The target is a DUF4907 domain-containing protein from Flavobacterium.

Target sequence: MTTKINNYYRCIKLYSTIAVLLLLTSSCNTKQTNAPQSTVYRAGSGFGYSISIKGKLLIKQDFIPGIEGNTAFCDSLDAVKVSNCVIDKIKHKQMPGITQQDLDSLKIKTKC

Starting nanobody, numbered sequentially: EVQLVESGGGLVQAGGSLRLSCVASGITVEDHSLAWYRQPPGNERDWVATILLELEFYADSVKGRFTVSRDNAKNTLYLQMNSLEPEDTATYYCWDILSKIWGQGTLVTVSS

A model of the two together, with the target as the first chain:
Amino acid sequence: MTTKINNYYRCIKLYSTIAVLLLLTSSCNTKQTNAPQSTVYRAGSGFGYSISIKGKLLIKQDFIPGIEGNTAFCDSLDAVKVSNCVIDKIKHKQMPGITQQDLDSLKIKTKC
Amino acid sequence: EVQLVESGGGLVQAGGSLRLSCVASGITVEDHSLAWYRQPPGNERDWVATILLELEFYADSVKGRFTVSRDNAKNTLYLQMNSLEPEDTATYYCWDILSKIWGQGTLVTVSS
Repeated sequence: MTTKINNYYRCIKLYSTIAVLLLLTSSCNTKQTNAPQSTVYRAGSGFGYSISIKGKLLIKQDFIPGIEGNTAFCDSLDAVKVSNCVIDKIKHKQMPGITQQDLDSLKIKTKC
Repeated sequence: EVQLVESGGGLVQAGGSLRLSCVASGITVEDHSLAWYRQPPGNERDWVATILLELEFYADSVKGRFTVSRDNAKNTLYLQMNSLEPEDTATYYCWDILSKIWGQGTLVTVSS
């Protein structure tokens, strides 16, 4: 596979990849995966997250975990960061929870 | 109303085994994420094990000795504890991650 023919096939692959990605985004509500998935949502005056596996809701976190009190995440980015941390722990067979040290490492805002 | 009732605790010699049960009502253990925690005398509650669908997670101190499982027909979560050590002495609690409900606990005493 050399220069010009390889470029032609790469363009065809790119269109196929984009089409598959569009189909996945269009049908993501109808497919279940074995991988943990997070969803960020509005929770009271802030944000929370949920984690599902195979379409089953397993964790629902309306408040910042690992601290005292009932404080929702200040913005959706912080909820994404913490939910991804939980997913990484699940994937590495670690406790699927969040400590104060995790919040500090992720620089999560705990006062809005 | 979600209720969790632990049983099966007692006095056992080091090296022995016990199986703890957590009978649930108001939830279906098949569809919920559940965990075991323990509180040694005079100490804080420590995480022991978590079950998310078919995924099992264990604290390092209990890996290879403890096994978490479900009996969906009896709506019961189990903790099989083998090779018990005096340091395993604690009140053991089951916890439903979604509802955030604790059981009342069952005392395990491991004598040397």

All structures and binding outcomes here are computed predictions, not laboratory measurements.

The first mutant is L53M+F57L+L98V. Binder L53 rests on target I53, K54 and L58, binder F57 on target I90, K93 and P96, and binder L98 on target L57, L58 and I59. Basically, these swaps push predicted binding sharply downward. No reliable pose emerges. All three residues stay hydrophobic, so shape may matter as well as greasiness.

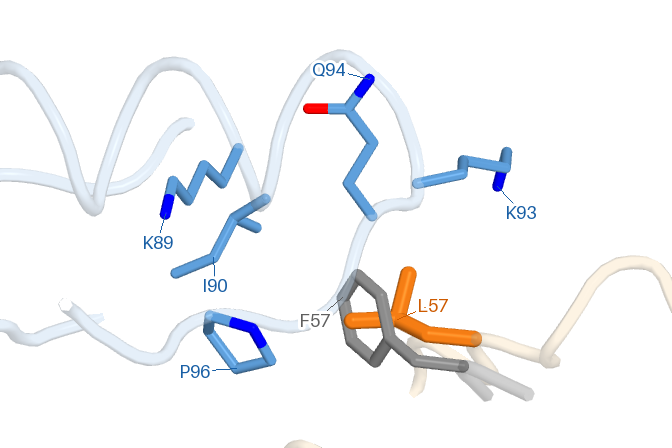
F57L near target I90, K93 and P96, with the old side chain gray, the new one orange and target residues blue. These views use one predicted model apiece and draw its polar contacts as dashes; the text goes by what most predictions agree on, which may be fewer bonds.

Next is H32R+I97E+K100R. H32 has no steady contact, I97 grazes target L58 and I59, and K100 hydrogen-bonds to the target's K60 backbone. With these swaps, the binder is predicted to grip better, and becomes the running best. R32 brushes target L58, E97 settles against target I59, and R100 adds a hydrogen bond to target Q61. These contacts may help, though no swap can be credited alone.

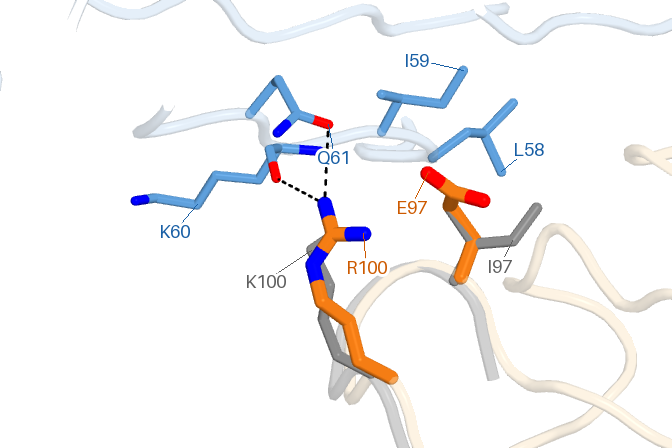
K100R and I97E beside target L58, I59, K60 and Q61.

R100K reverts the arginine that bonds to the target's K60 backbone and Q61. For this mutant, predicted affinity improves, leaving H32R+I97E as the running best. Lysine keeps both bonds, while binder L52 gains target P96 and binder L53 gains target K56. The slimmer side chain may let the binder seat better.

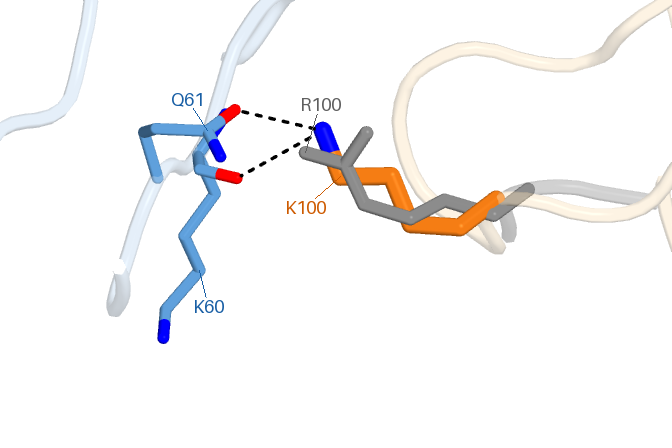
R100K beside target K60 and Q61.

F57I+L98E+K100R changes the ring lying on target I90, K93 and P96, the leucine spanning target L57 through K60, and the lysine bonded to target K60 and Q61. Basically, the combination drives predicted binding far downward. The complex has no dependable pose, perhaps because two hydrophobic contacts are disturbed together.

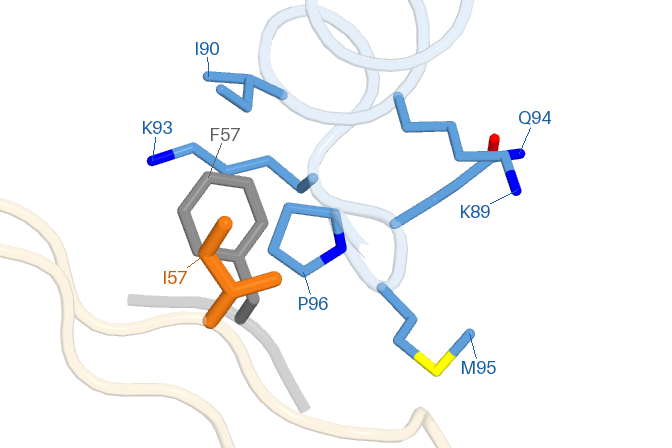
F57I near target I90, K93 and P96.

L98E alone puts an acid in place of the CDR3 leucine covering target L57 through K60. With it, the binder's predicted grip is much worse. No convincing pose forms. With the surrounding residues unchanged, the charge probably cannot make up for the lost hydrophobic cover.

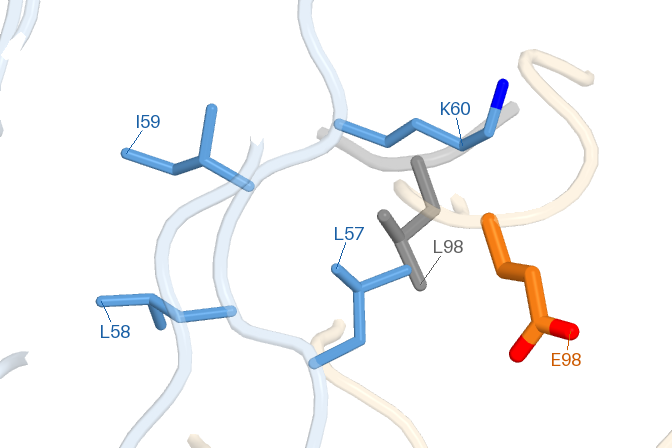
L98E beside target L57, L58, I59 and K60.

T50P+L52F+L53F reworks CDR2, where T50 touches target P96, L52 touches target L58 and P96, and L53 touches target I53, K56 and L58. For this mutant, predicted affinity declines. P50 shifts to target M95, F52 trades target L58 for I59, and F53 adds target K54. However, binder F57 loses target I90, and binder L98 loses target L58 and K60, suggesting that the reshaped loop unsettles other contacts.

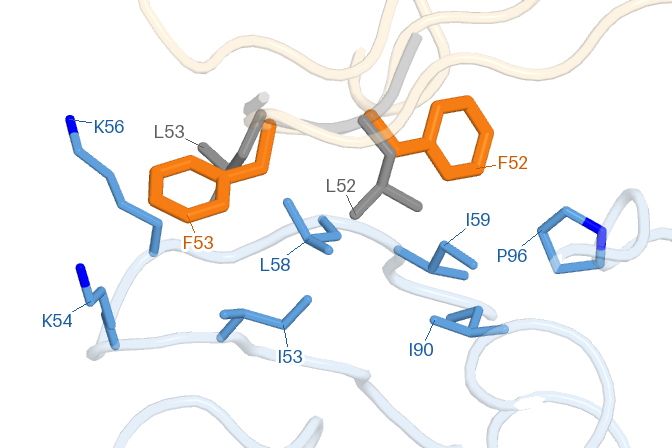
L53F and L52F among target I53, K54, K56, L58, I59 and P96.

In D31T+L53F+E54D, the outgoing D31 and E54 form salt bridges with target K56 and K54 respectively, and L53 leans on target I53, K56 and L58. Basically, these swaps send predicted binding steeply downward. The pose becomes uncertain. Removing one acid and shortening the other could weaken the bridges, but the new ring may contribute too.

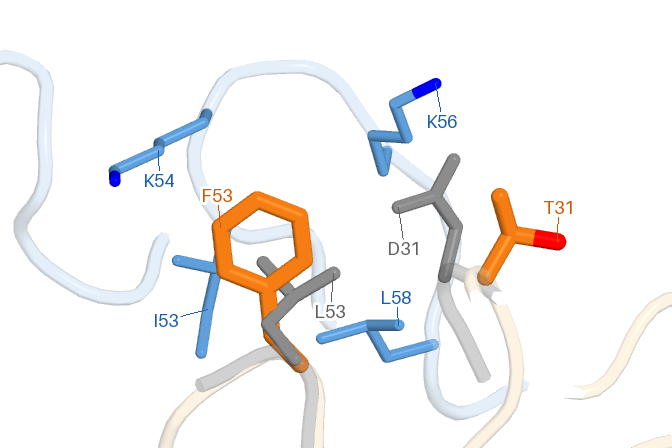
L53F and D31T near target I53, K54, K56 and L58.

R32S+S33K+L53D replaces two CDR1 residues that skim target L58, plus the leucine against target I53, K56 and L58. With these swaps, the binder is expected to grip far worse. It finds no trustworthy pose. Charged side chains at 33 and 53 may be costly so near the target's hydrophobic strands.

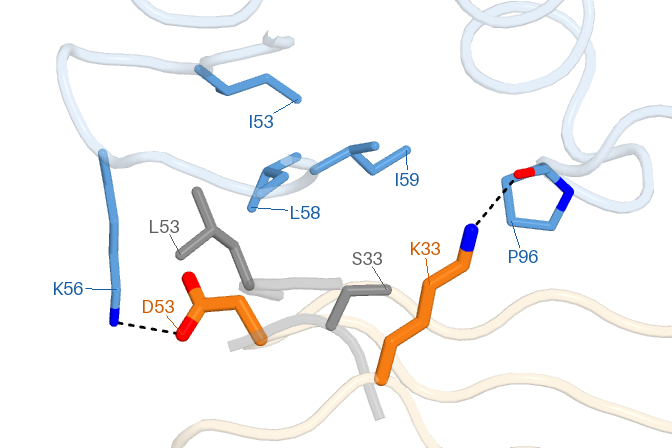
L53D and S33K near target I53, K56, L58 and I59.

F57N+E97M+K100Y alters the residues touching, respectively, target I90, K93 and P96, target I59, and target K60 and Q61. For this mutant, predicted affinity falls heavily. No clear pose remains. One plausible cause is that small, polar asparagine cannot cover the surface the phenylalanine did.

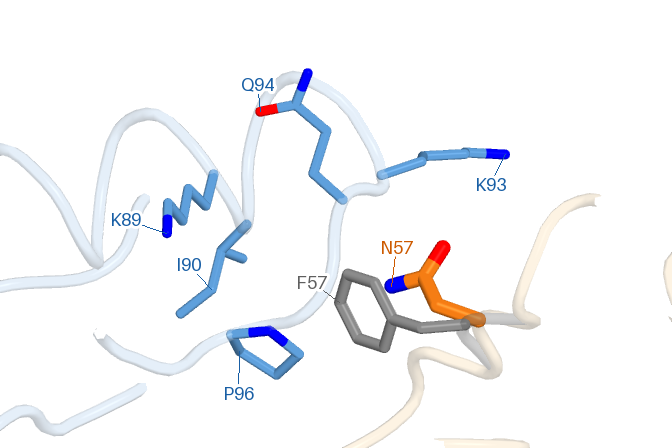
F57N near target I90, K93 and P96, with the mutant laid onto the earlier pose.

D31N+T50R+L53F changes the acid paired with target K56, the threonine on target P96 and the leucine on target I53, K56 and L58. Basically, this set pushes predicted binding a long way down. The binder cannot be placed reliably. Asparagine lacks the charge for a salt bridge, and arginine may be too long for the space beside target P96.

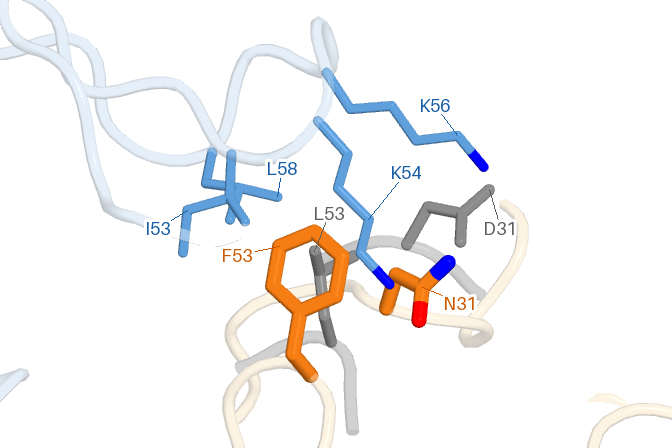
L53F and D31N near target I53, K54, K56 and L58.

S33R replaces a serine in slight contact with target L58. With it, the modelled grip is much worse. Arginine reaches target I59 and hydrogen-bonds to target Q61, but the pose shifts: binder D31 loses its salt bridge, binder L52 leaves target P96, and binder L53 leaves target I53. Accommodating the long side chain apparently costs more than its contacts return.

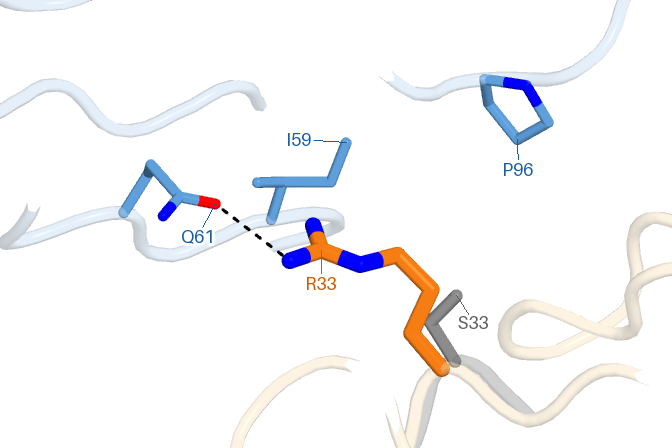
S33R near target I59, Q61 and P96, with the old binder laid onto the new pose.

S33R+T50V+L98Y swaps the same serine, the threonine on target P96 and the leucine along target L57 through K60. For this mutant, predicted affinity drops steeply. The pose shifts again. R33 meets target I59 and Q61, V50 keeps target P96, and Y98 leaves the strand to hydrogen-bond with target D62. The other swaps evidently fail to offset S33R.

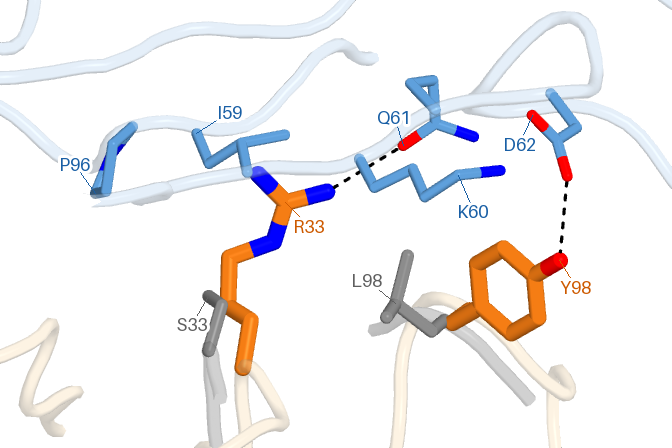
L98Y and S33R near target I59, Q61 and D62, with the old binder laid onto the new pose.

L98G removes the side chain lying across target L57 through K60. Basically, it pushes predicted binding far downward. There is no credible pose. Glycine probably leaves the strand uncovered and makes CDR3 floppier.

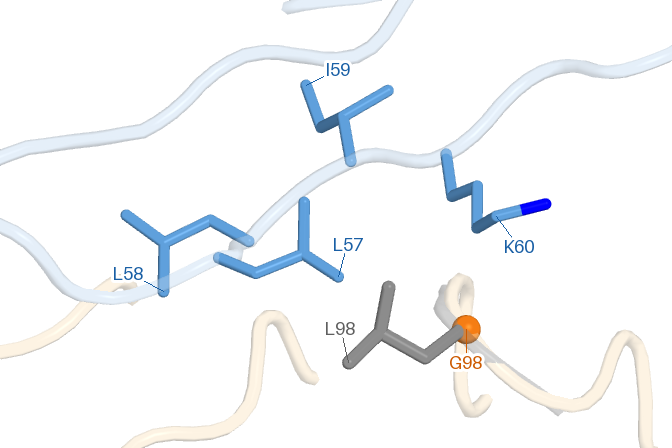
L98G beside target L57 through K60, with the mutant laid onto the earlier pose.

In R32K+E97Y+L98F, the old residues graze target L58, touch target I59 and span target L57 through K60, respectively. With these swaps, the predicted grip is far worse. K32 makes no steady contact, Y97 only brushes target P96, and F98 keeps target L57 and K60 but loses L58 and I59. The neighboring rings may be too bulky to follow the strand.

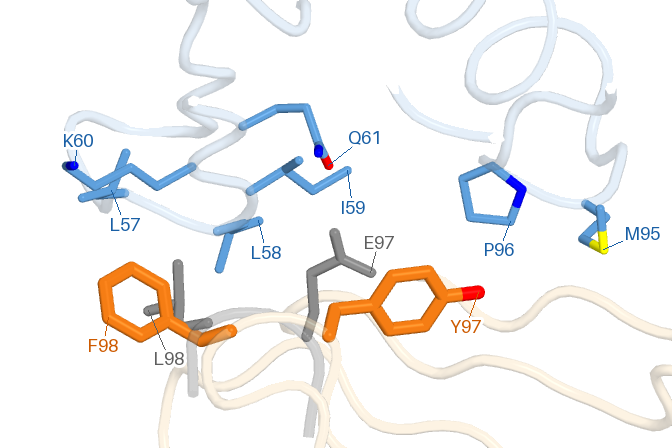
L98F and E97Y near target L57 through K60 and P96.

S33Y+L55Y+K100Y puts tyrosines where S33 skims target L58, L55 skims target I53 and I90, and K100 bonds to target K60 and Q61. For this mutant, predicted affinity declines sharply. Y33 touches target I59 and P96, Y55 touches target K93, and Y100 keeps only the bond to the target's K60 backbone. Binder F57 loses target I90 and binder E97 loses target I59, so the added bulk seems to displace existing contacts.

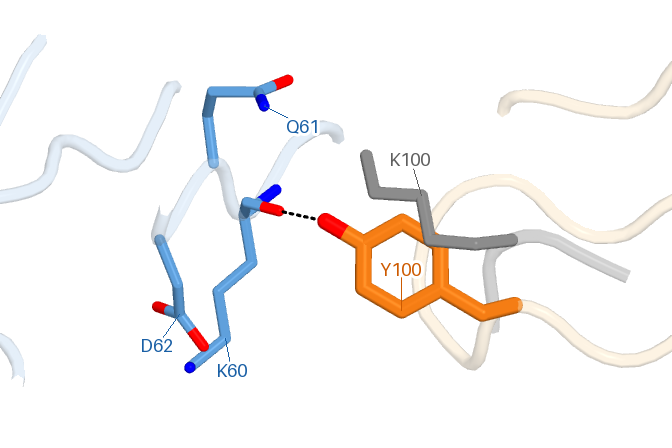
K100Y beside target K60, Q61 and D62.

D31H+S33N+L55K changes the salt-bridge partner of target K56 and the residues lightly touching target L58 and target I53 and I90. Basically, the trio pulls predicted binding strongly downward. No pose is well defined. Losing an acid and adding a lysine may be unfavorable near the target's own lysines.

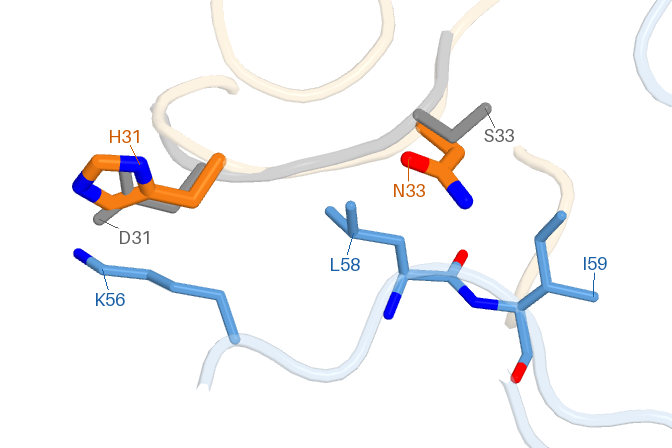
D31H and S33N near target K56, L58 and I59, with the mutant laid onto the earlier pose.

L52H replaces the leucine against target L58 and P96. With it, the binder is predicted to grip much worse. The pose is unresolved, probably because a polar ring suits this hydrophobic patch poorly.

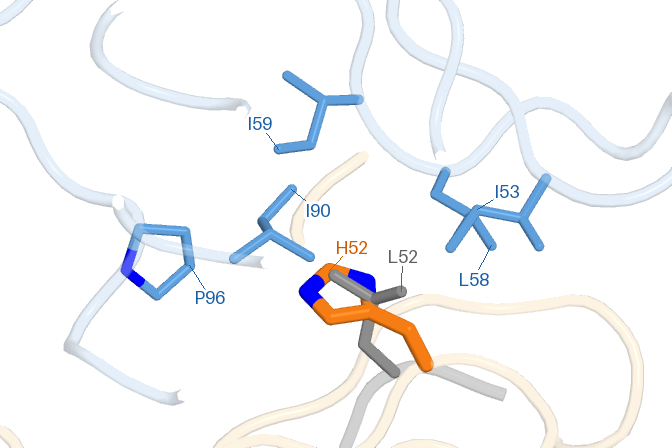
L52H among target I53, L58, I59, I90 and P96.

In L53G+L98E+S99H, binder L53 starts on target I53, K56 and L58, binder L98 spans target L57 through K60, and S99 has no steady contact. For this mutant, predicted affinity improves, making it the running best. G53 just brushes target L58, E98 lies against target K60, and H99 has no steady partner. Binder L52 exchanges target P96 for I59 and I90, binder E97 moves from target I59 to P65, and binder K100 releases the target's K60 backbone. Since L98E was harmful alone, its effect depends on the accompanying swaps. Glycine may make room for a reseating that favors an acid beside the target's lysine, but the contacts do not settle this.

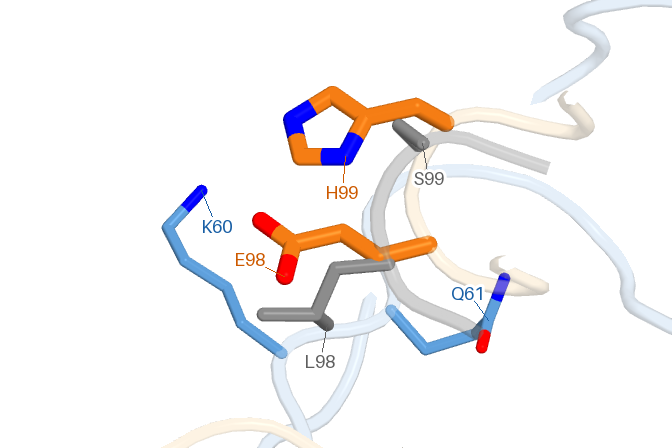
L98E and S99H near target K60 and Q61, with the old binder laid onto the new pose.

The overall best carries H32R+L53G+I97E+L98E+S99H. It has a confidently modelled interface and is predicted to bind far better than the starting nanobody.

Final sequence: EVQLVESGGGLVQAGGSLRLSCVASGITVEDRSLAWYRQPPGNERDWVATILGELEFYADSVKGRFTVSRDNAKNTLYLQMNSLEPEDTATYYCWDEEHKIWGQGTLVTVSS

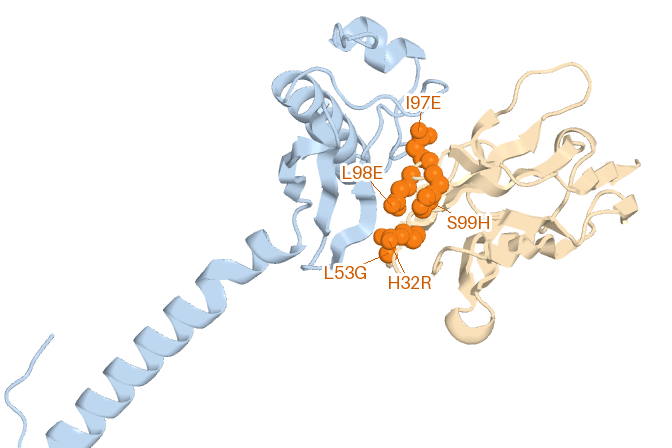
The final complex, with the target pale blue, the binder pale orange and side chains that differ from the start as orange spheres.

Against this target, the predictions favor a hydrophobic core: binder L52 on target I53, L58, I59 and I90, binder F57 on target I90, K93 and P96, and binder W47 and T50 on target M95 and P96 respectively. They favor a small serine at binder 33, whose backbone hydrogen-bonds to that of target L58. In CDR3, they prefer lysine to arginine at 100, where it ends up bonding to the backbones of target I64, I67 and G69. Beside it, binder E97 touches target P65 and bonds to the target's G66 backbone.

Binder position 98 depends on context: leucine is favored in the earlier designs, and glutamate against target K60 only together with L53G+S99H. The predictions argue against arginine at binder 33, histidine at 52 and glycine at 98. Less directly, since those swaps came in groups, they discourage replacing F57 or crowding the interface with extra aromatic rings.